# A nanobody against the copper-binding protein CusF

The starting design is a 117-residue nanobody that sets its three CDR loops and part of its framework against the strands and loops of CusF, a periplasmic copper-binding protein from *Leptothrix ochracea*. Every structure and every effect on binding described here is computed rather than measured.

Target: MLTPISPILRRALALTSLACTAFITLGTAVSAHAEPVKGEVIKVMASQQKLTLRHEAIPSLDMPPMTMNYRVAKPELLSSVKAGDKVIFEAEDRQGNFIVTQLKVQP

Starting binder: EVQLVESGGGLVQPGGSLRLSCVGSGRLSNYVFMGWYRQAPGQEPEFLARINYDGSTTYADSVKGRFTISRDLAKSTVYLQMDYLKPEDTAVYYCNALPWGSPEEAWGQGTQVTVSS

Predicted starting complex, target first:
């Protein structure tokens, strides 16, 4: 079985607030889906552009607190972390692939 | 060890329907999510649908409205109902799942779906 599965990204999303008569005239509303999540790096798998994160819930991805392997959007994100680091990260569901898009070590 | 066994593939005419099944080892509550992917020759694998432990579902845009994921907890089975099939849907279809406590997804061996034009 081939892994990883890496369909190309699409950021999807628009959120309307109170005024439902919002004018969505451009149709290219760019919504950055970014919620910072606390976690801990368990393992770095740089050759696969992946890492293992133990993390708090990610409500936007319907994920409870758990540990999972994640691909990273850019390999550079992995160069600044190591196993044991406490991190704040952001992740997206890109066409069925969970991708870490931001990753920062917390002191 | 996790075992996922797909069934239900086969040959179908355009416009037809098929229902794929994926039987998981143990109870479905053992998994954070289960889902379906497909891969045609020379193509990257494509996500189709996922059903989470709480029953919520996610679909790829390419199949939304035509494919439906569901589950039967008593039979430890996840289904993919595929309607209005097109020749472009020809591929090997894979079930996958993420067990609780495992960082790595498990995969079935795949089942061939062929839609002849």

Numbering runs sequentially along each chain, without an antibody numbering scheme. The binder's CDR2 faces the target loop carrying Asp62 and Pro64, while CDR1 and CDR3 cover the target's Met66, Met68 and Asn69. The binder's Tyr37, Phe47 and Arg50 meet the stretch from Asp93 to Phe98.

Each variant is made from the incumbent, the best design so far, and compared with it.

## CDR2 and neighbouring Phe33

The first variant puts asparagine in place of the binder's Tyr53, which rests on the target's Pro64, and glutamate in place of Thr58, which grazes the target's Asp93. With this pair, predicted binding gets much worse. No reliable pose emerges. Losing a ring and bringing a negative charge near Asp93 could each hurt.

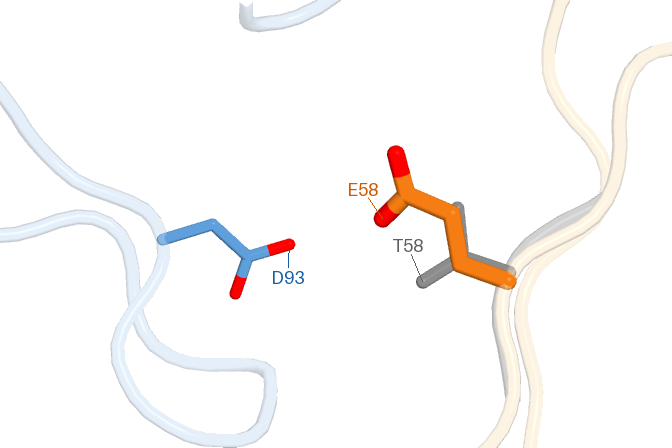
Glutamate in place of Thr58 near the target's Asp93, overlaid on the earlier pose, with the old side chain gray, the new one orange and target residues blue. The close-ups each come from a single predicted structure, whose polar contacts are dashed; the text counts only contacts that most of the models share.

Next comes serine alone in place of Tyr53, the partner of Pro64. On this prediction, the substitution would make binding weaker. Ser53 keeps no lasting contact with the target. Aromatic rings stack well against proline, and serine is probably too small to replace that surface.

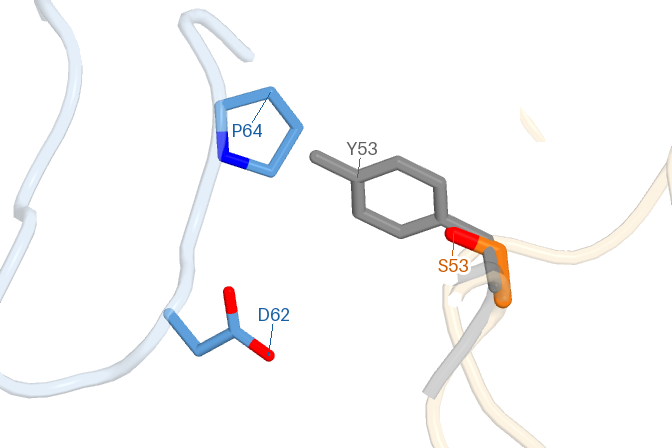
Serine in place of Tyr53, with the target's Asp62 and Pro64.

In CDR1, the binder's Phe33 lies against the target's Met68 and Phe98. In CDR2, Asp54 sits near the like-charged target Asp62, and Ser56 hydrogen-bonds to it. After serine in place of Phe33, phenylalanine in place of Asp54 and threonine in place of Ser56, the binder shows a large loss in predicted affinity. Its placement becomes uncertain. Removing the ring at 33 is a plausible cause, though this variant cannot separate the three effects.

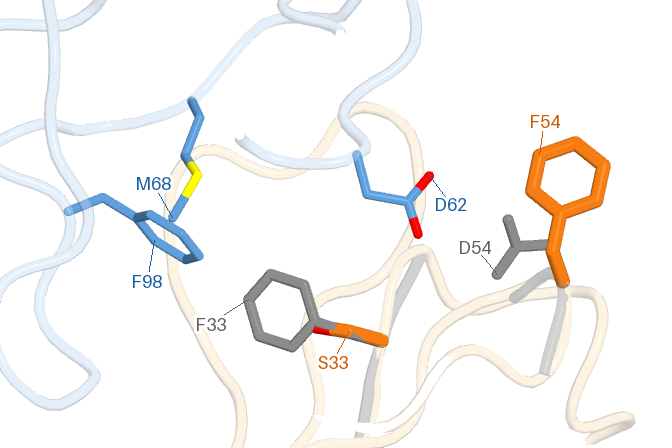
Phenylalanine in place of Asp54 and serine in place of Phe33, overlaid on the earlier pose, with the target's Asp62, Met68 and Phe98.

Another variant has tyrosine in place of Phe33, beside Met68 and Phe98, and aspartate in place of the binder's Asn52, which hydrogen-bonds to Asp62. Here, modelled binding gets much worse. There is no dependable pose to inspect. Aspartate may repel Asp62, and the added hydroxyl may fit poorly among nonpolar neighbours.

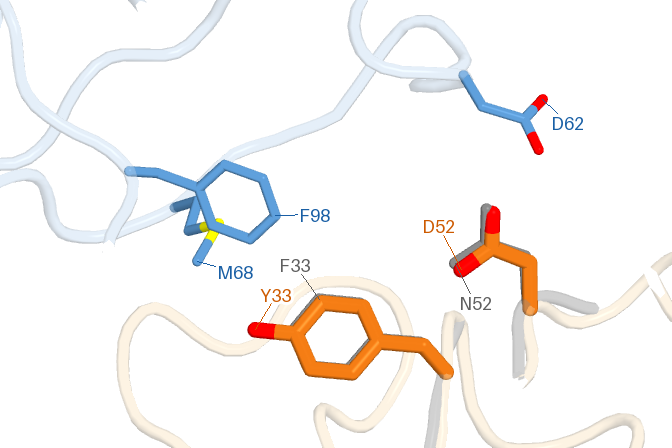
Tyrosine in place of Phe33 and aspartate in place of Asn52, overlaid on the earlier pose, with the target's Asp62, Met68 and Phe98.

## Arg50 and the CDR3 edge

The binder's Arg50 forms a salt bridge with the target's Asp93, hydrogen-bonds to the Gly96 backbone and leans on Phe98. In CDR3, Ser102 brushes the target's Thr67 and Glu104 hydrogen-bonds to its Asn69. Tyrosine in place of Arg50, proline in place of Ser102 and asparagine in place of Glu104 would, on this prediction, make binding far weaker. The binder finds no settled position. Tyrosine cannot reproduce the salt bridge, although the CDR3 substitutions may share the blame.

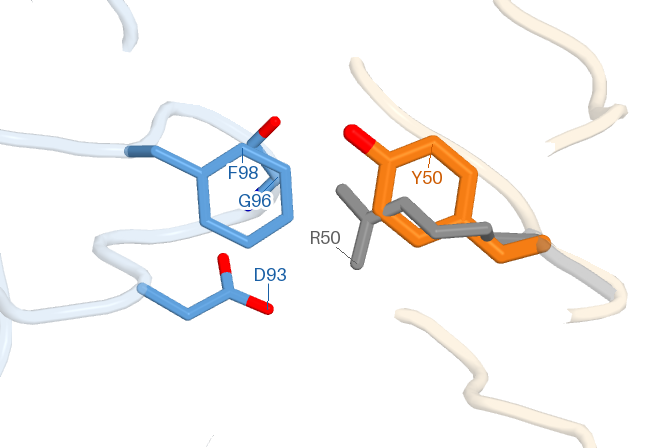
Tyrosine in place of Arg50, overlaid on the earlier pose, with the target's Asp93, Gly96 and Phe98.

The binder's Pro103 presses on the target's Met68 and makes a backbone-to-backbone hydrogen bond with Asn69. After aspartate in place of Pro103, computed affinity falls far below the incumbent's. No trustworthy pose remains. Proline probably both covers the methionine and holds the backbone in shape for pairing, and a more flexible, charged residue suits neither job.

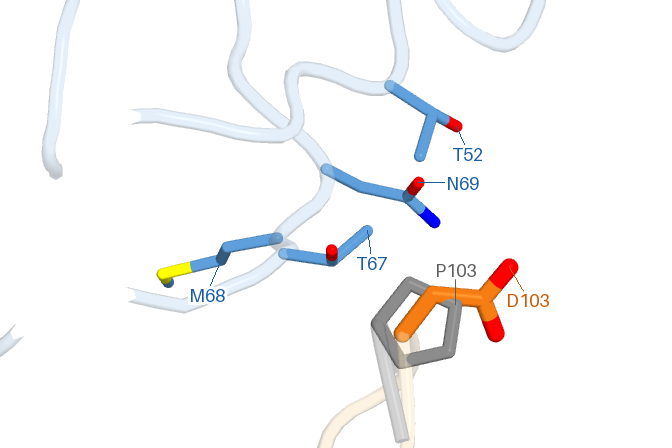
Aspartate in place of Pro103, overlaid on the earlier pose, with the target's Thr52, Thr67, Met68 and Asn69.

## The Asp62 loop and the methionine strand

When it comes to lysine in place of Asn52, a hydrogen-bond partner of Asp62, predicted binding stays about where it was. Lys52 forms a salt bridge with Asp62 and a hydrogen bond to the target's Leu61 backbone, but the binder's Ser56 loses its bond to Asp62. The gains and losses may roughly cancel, and the starting design remains the incumbent.

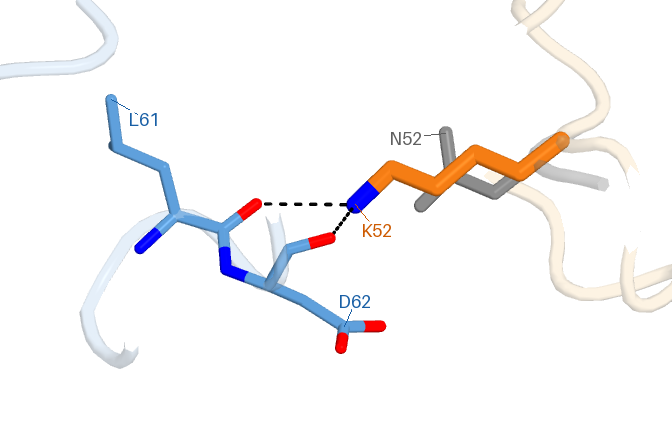
Lysine in place of Asn52, with the target's Leu61 and Asp62.

The binder's Val32 touches the target's Met66, Thr58 skims Asp93, and Glu104 bonds to Asn69. Leucine in place of Val32, histidine in place of Thr58 and threonine in place of Glu104 are predicted to make binding far weaker. With no convincing pose, contacts cannot explain the result. One possibility is that threonine lacks the reach of glutamate.

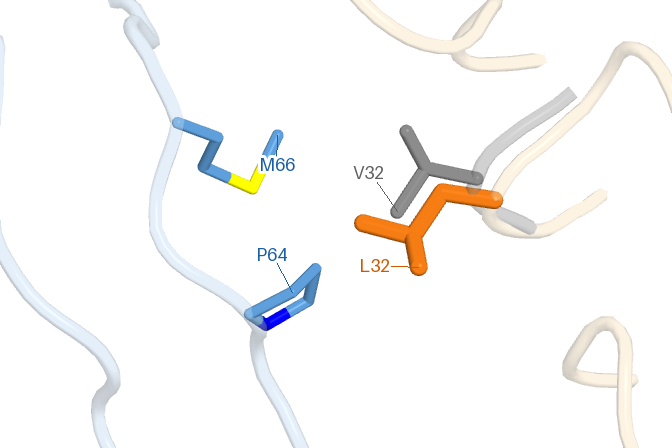
Leucine in place of Val32, with the target's Pro64 and Met66.

The next variant puts glutamine in place of Arg50, the partner of Asp93, Gly96 and Phe98. It adds threonine in place of the binder's Leu98, which lies on Met68, and arginine in place of Ser102, at the margin of Thr67. After these substitutions, the binder shows a steep drop in expected affinity. Its pose is unresolved. Giving up both a salt bridge and nonpolar cover for Met68 may be too costly, but no single substitution can be blamed.

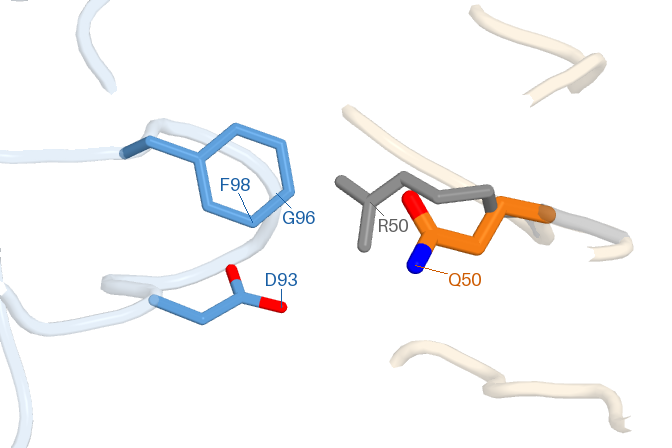
Glutamine in place of Arg50, overlaid on the earlier pose, with the target's Asp93, Gly96 and Phe98.

Now take leucine in place of Asp54, whose charge sits near Asp62, with glutamate in place of Ser102, which only skirts Thr67. Predicted binding gets better, and this variant becomes the incumbent. Leu54 has no persistent target contact, and Glu102 still only brushes Thr67. Elsewhere, Glu104 gains a salt bridge with the target's Lys50, while Asn52 loses its bond to Asp62. Relief of charge repulsion and the new bridge may both help, but neither substitution is tested alone.

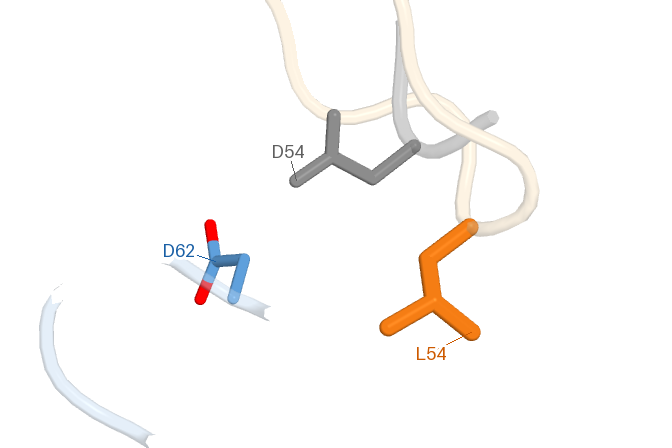
Leucine in place of Asp54, with the target's Asp62.

In this incumbent, Ser56 makes only glancing contact with Asp62. On the prediction, asparagine in place of Ser56 would make binding stronger. Asn56 hydrogen-bonds to Asp62, Asn52 recovers its own bond, and Leu54 settles against the same aspartate. The longer amide probably reaches the carboxylate more easily and steadies the loop. Asn56 is carried forward with Leu54 and Glu102.

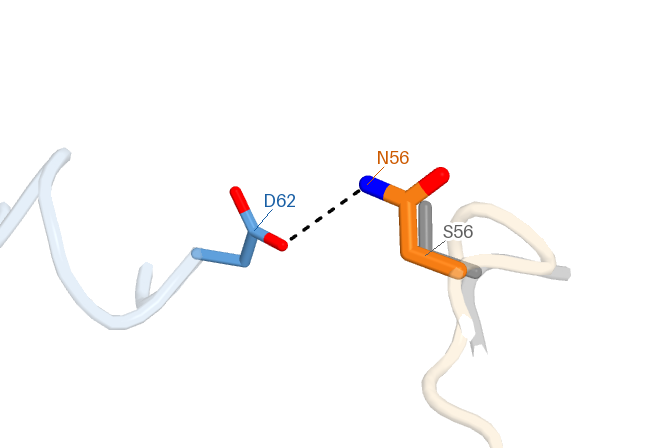
Asparagine in place of Ser56, with the target's Asp62.

## The aromatic contacts and their surroundings

Phe33 still spans the target's Met68 and Phe98. After alanine in place of Phe33, the binder shows a large predicted loss in affinity relative to the incumbent. Ala33 has no stable contact with the target. Val32 picks up Pro64 and Pro103 picks up the target's Thr52 and Thr67, but Glu104 loses its bridge to Lys50. The interface seems to shift around the gap without making up for the missing ring.

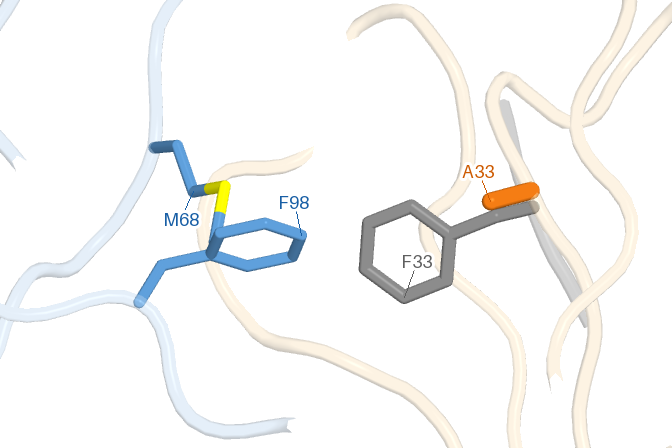
Alanine in place of Phe33, with the target's Met68 and Phe98.

Two conservative substitutions follow: phenylalanine in place of Tyr53, on Pro64, and aspartate in place of Glu104, which engages Lys50 and Asn69. With these, computed binding gets much worse. Phe53 still rests on Pro64 and Asp104 still bonds to Asn69, but the Lys50 bridge is gone, and Asn52 and Leu54 lose their hold on Asp62. Aspartate may be too short for the bridge, and the tyrosine hydroxyl may help position CDR2; their shares are unknown.

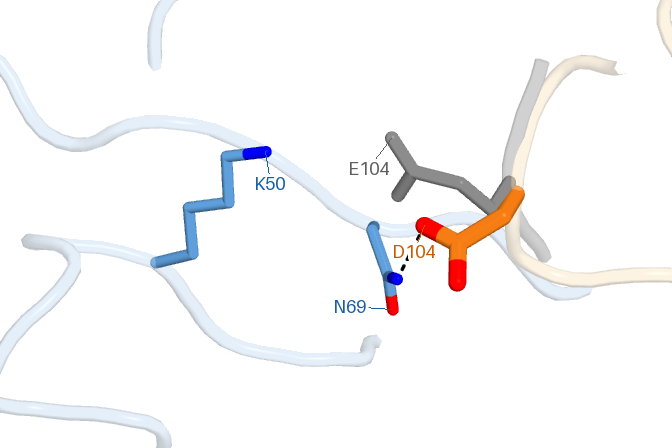
Aspartate in place of Glu104, with the target's Lys50 and Asn69.

Val32 touches Met66, while in the binder's CDR3, Pro99 has no regular target contact and Glu105 grazes Met68. On this prediction, phenylalanine in place of Val32, lysine in place of Pro99 and glutamine in place of Glu105 would make binding stronger. All three enter the incumbent.

Phe32 reaches the target's Met63, Met66 and Phe98, whereas Lys99 and Gln105 remain peripheral. Tyr37 gains a hydrogen bond to the target's Asn97, Tyr53 gains one to the Asp62 backbone, and the binder's Trp100 extends onto Met66. Phe33 gives up Met68, and Arg50 stops packing against Gly96. A ring filling a nonpolar patch is an attractive explanation, though the CDR3 substitutions may also contribute.

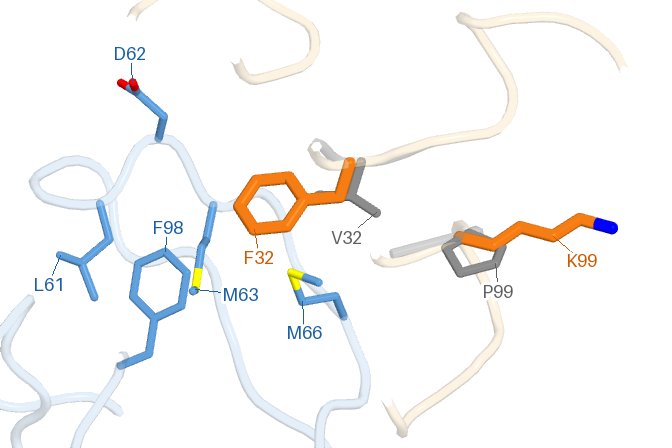
Phenylalanine in place of Val32 and lysine in place of Pro99, with the target's Leu61, Asp62, Met63, Met66 and Phe98.

The following variant has valine in place of Phe32, which covers Met63, Met66 and Phe98, and serine in place of Asn56, which bonds to Asp62. After this pair, modelled affinity falls below the incumbent's. Val32 reaches only Met66, although Ser56 does bond to Asp62. Tyr37 loses its bond to Asn97, and Tyr53 and Leu54 lose their contacts with Asp62. This fits a role for the larger side chains in seating the binder, without separating them.

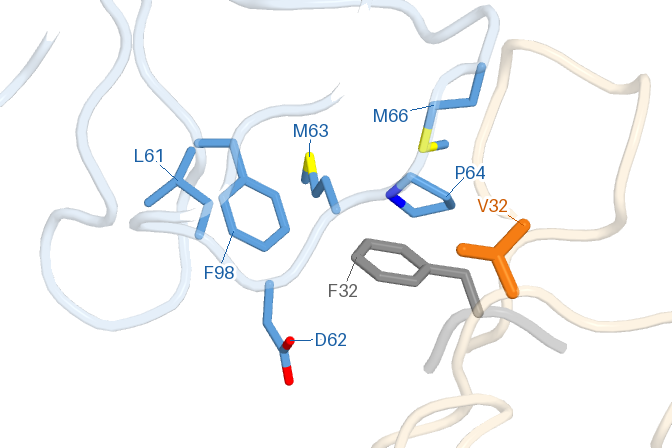
Valine in place of Phe32, with the target's Leu61, Asp62, Met63, Pro64, Met66 and Phe98.

Tyr53 now both stacks on Pro64 and bonds to the Asp62 backbone. When it comes to threonine in place of Tyr53, predicted binding gets much worse. Thr53 fails to hold the target, and Asn52 and Leu54 let go of Asp62. Phe32 trades Phe98 for Pro64, and Pro103 gains contact with Thr67. As with serine, a small hydroxyl side chain seems unable to stand in for tyrosine.

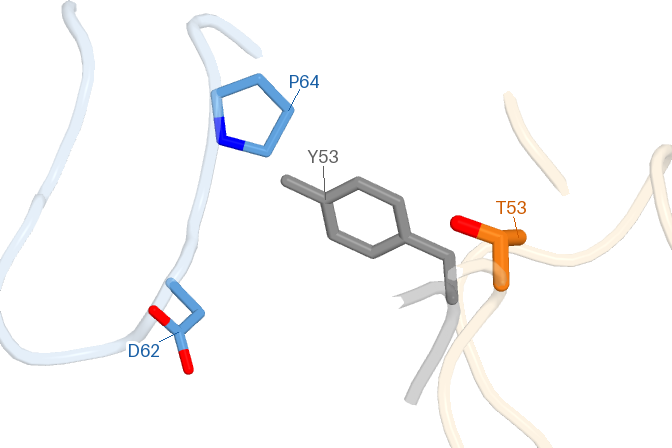
Threonine in place of Tyr53, with the target's Asp62 and Pro64.

## What this surface of CusF asks of a binder

The best design carries Phe32, Leu54, Asn56, Lys99, Glu102 and Gln105. It has a confidently modelled interface and is predicted to bind far better than the starting design.

Final binder: EVQLVESGGGLVQPGGSLRLSCVGSGRLSNYFFMGWYRQAPGQEPEFLARINYLGNTTYADSVKGRFTISRDLAKSTVYLQMDYLKPEDTAVYYCNALKWGEPEQAWGQGTQVTVSS

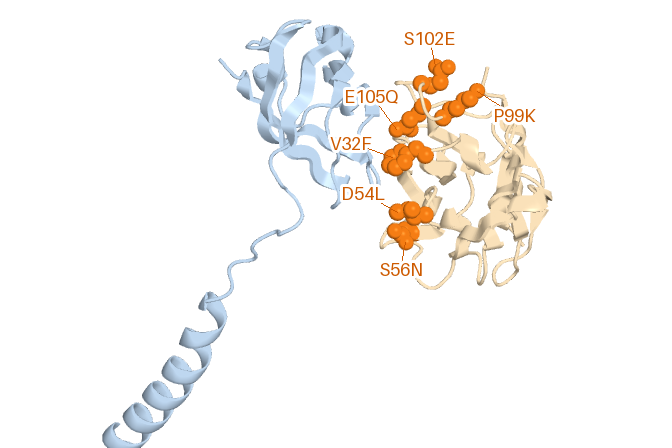
The final complex, with the target pale blue, the binder pale orange and the side chains that differ from the start as orange spheres.

The predictions favor nonpolar cover for the target's methionines and Phe98. On the binder, that means phenylalanine at 32 and 33 and proline at 103, supported by Leu98 and Trp100. The target's Pro64 is best served by tyrosine at 53, whose ring can stack while its hydroxyl remains available for hydrogen bonding.

Around the target's Asp62, they favor neutral hydrogen-bond donors at binder positions 52 and 56, with leucine at 54; lysine at 52 is tolerated in the starting design. They also support keeping Arg50 opposite the target's Asp93 and full-length Glu104 opposite its Lys50 and Asn69, although those two binder positions are changed only alongside others. The separate value of Lys99, Glu102 and Gln105 is unknown.

The clearest things to avoid, on these predictions, are small side chains at 33 or 53 and aspartate at 103. More tentatively, acidic side chains should stay away from the target's Asp62 and Asp93.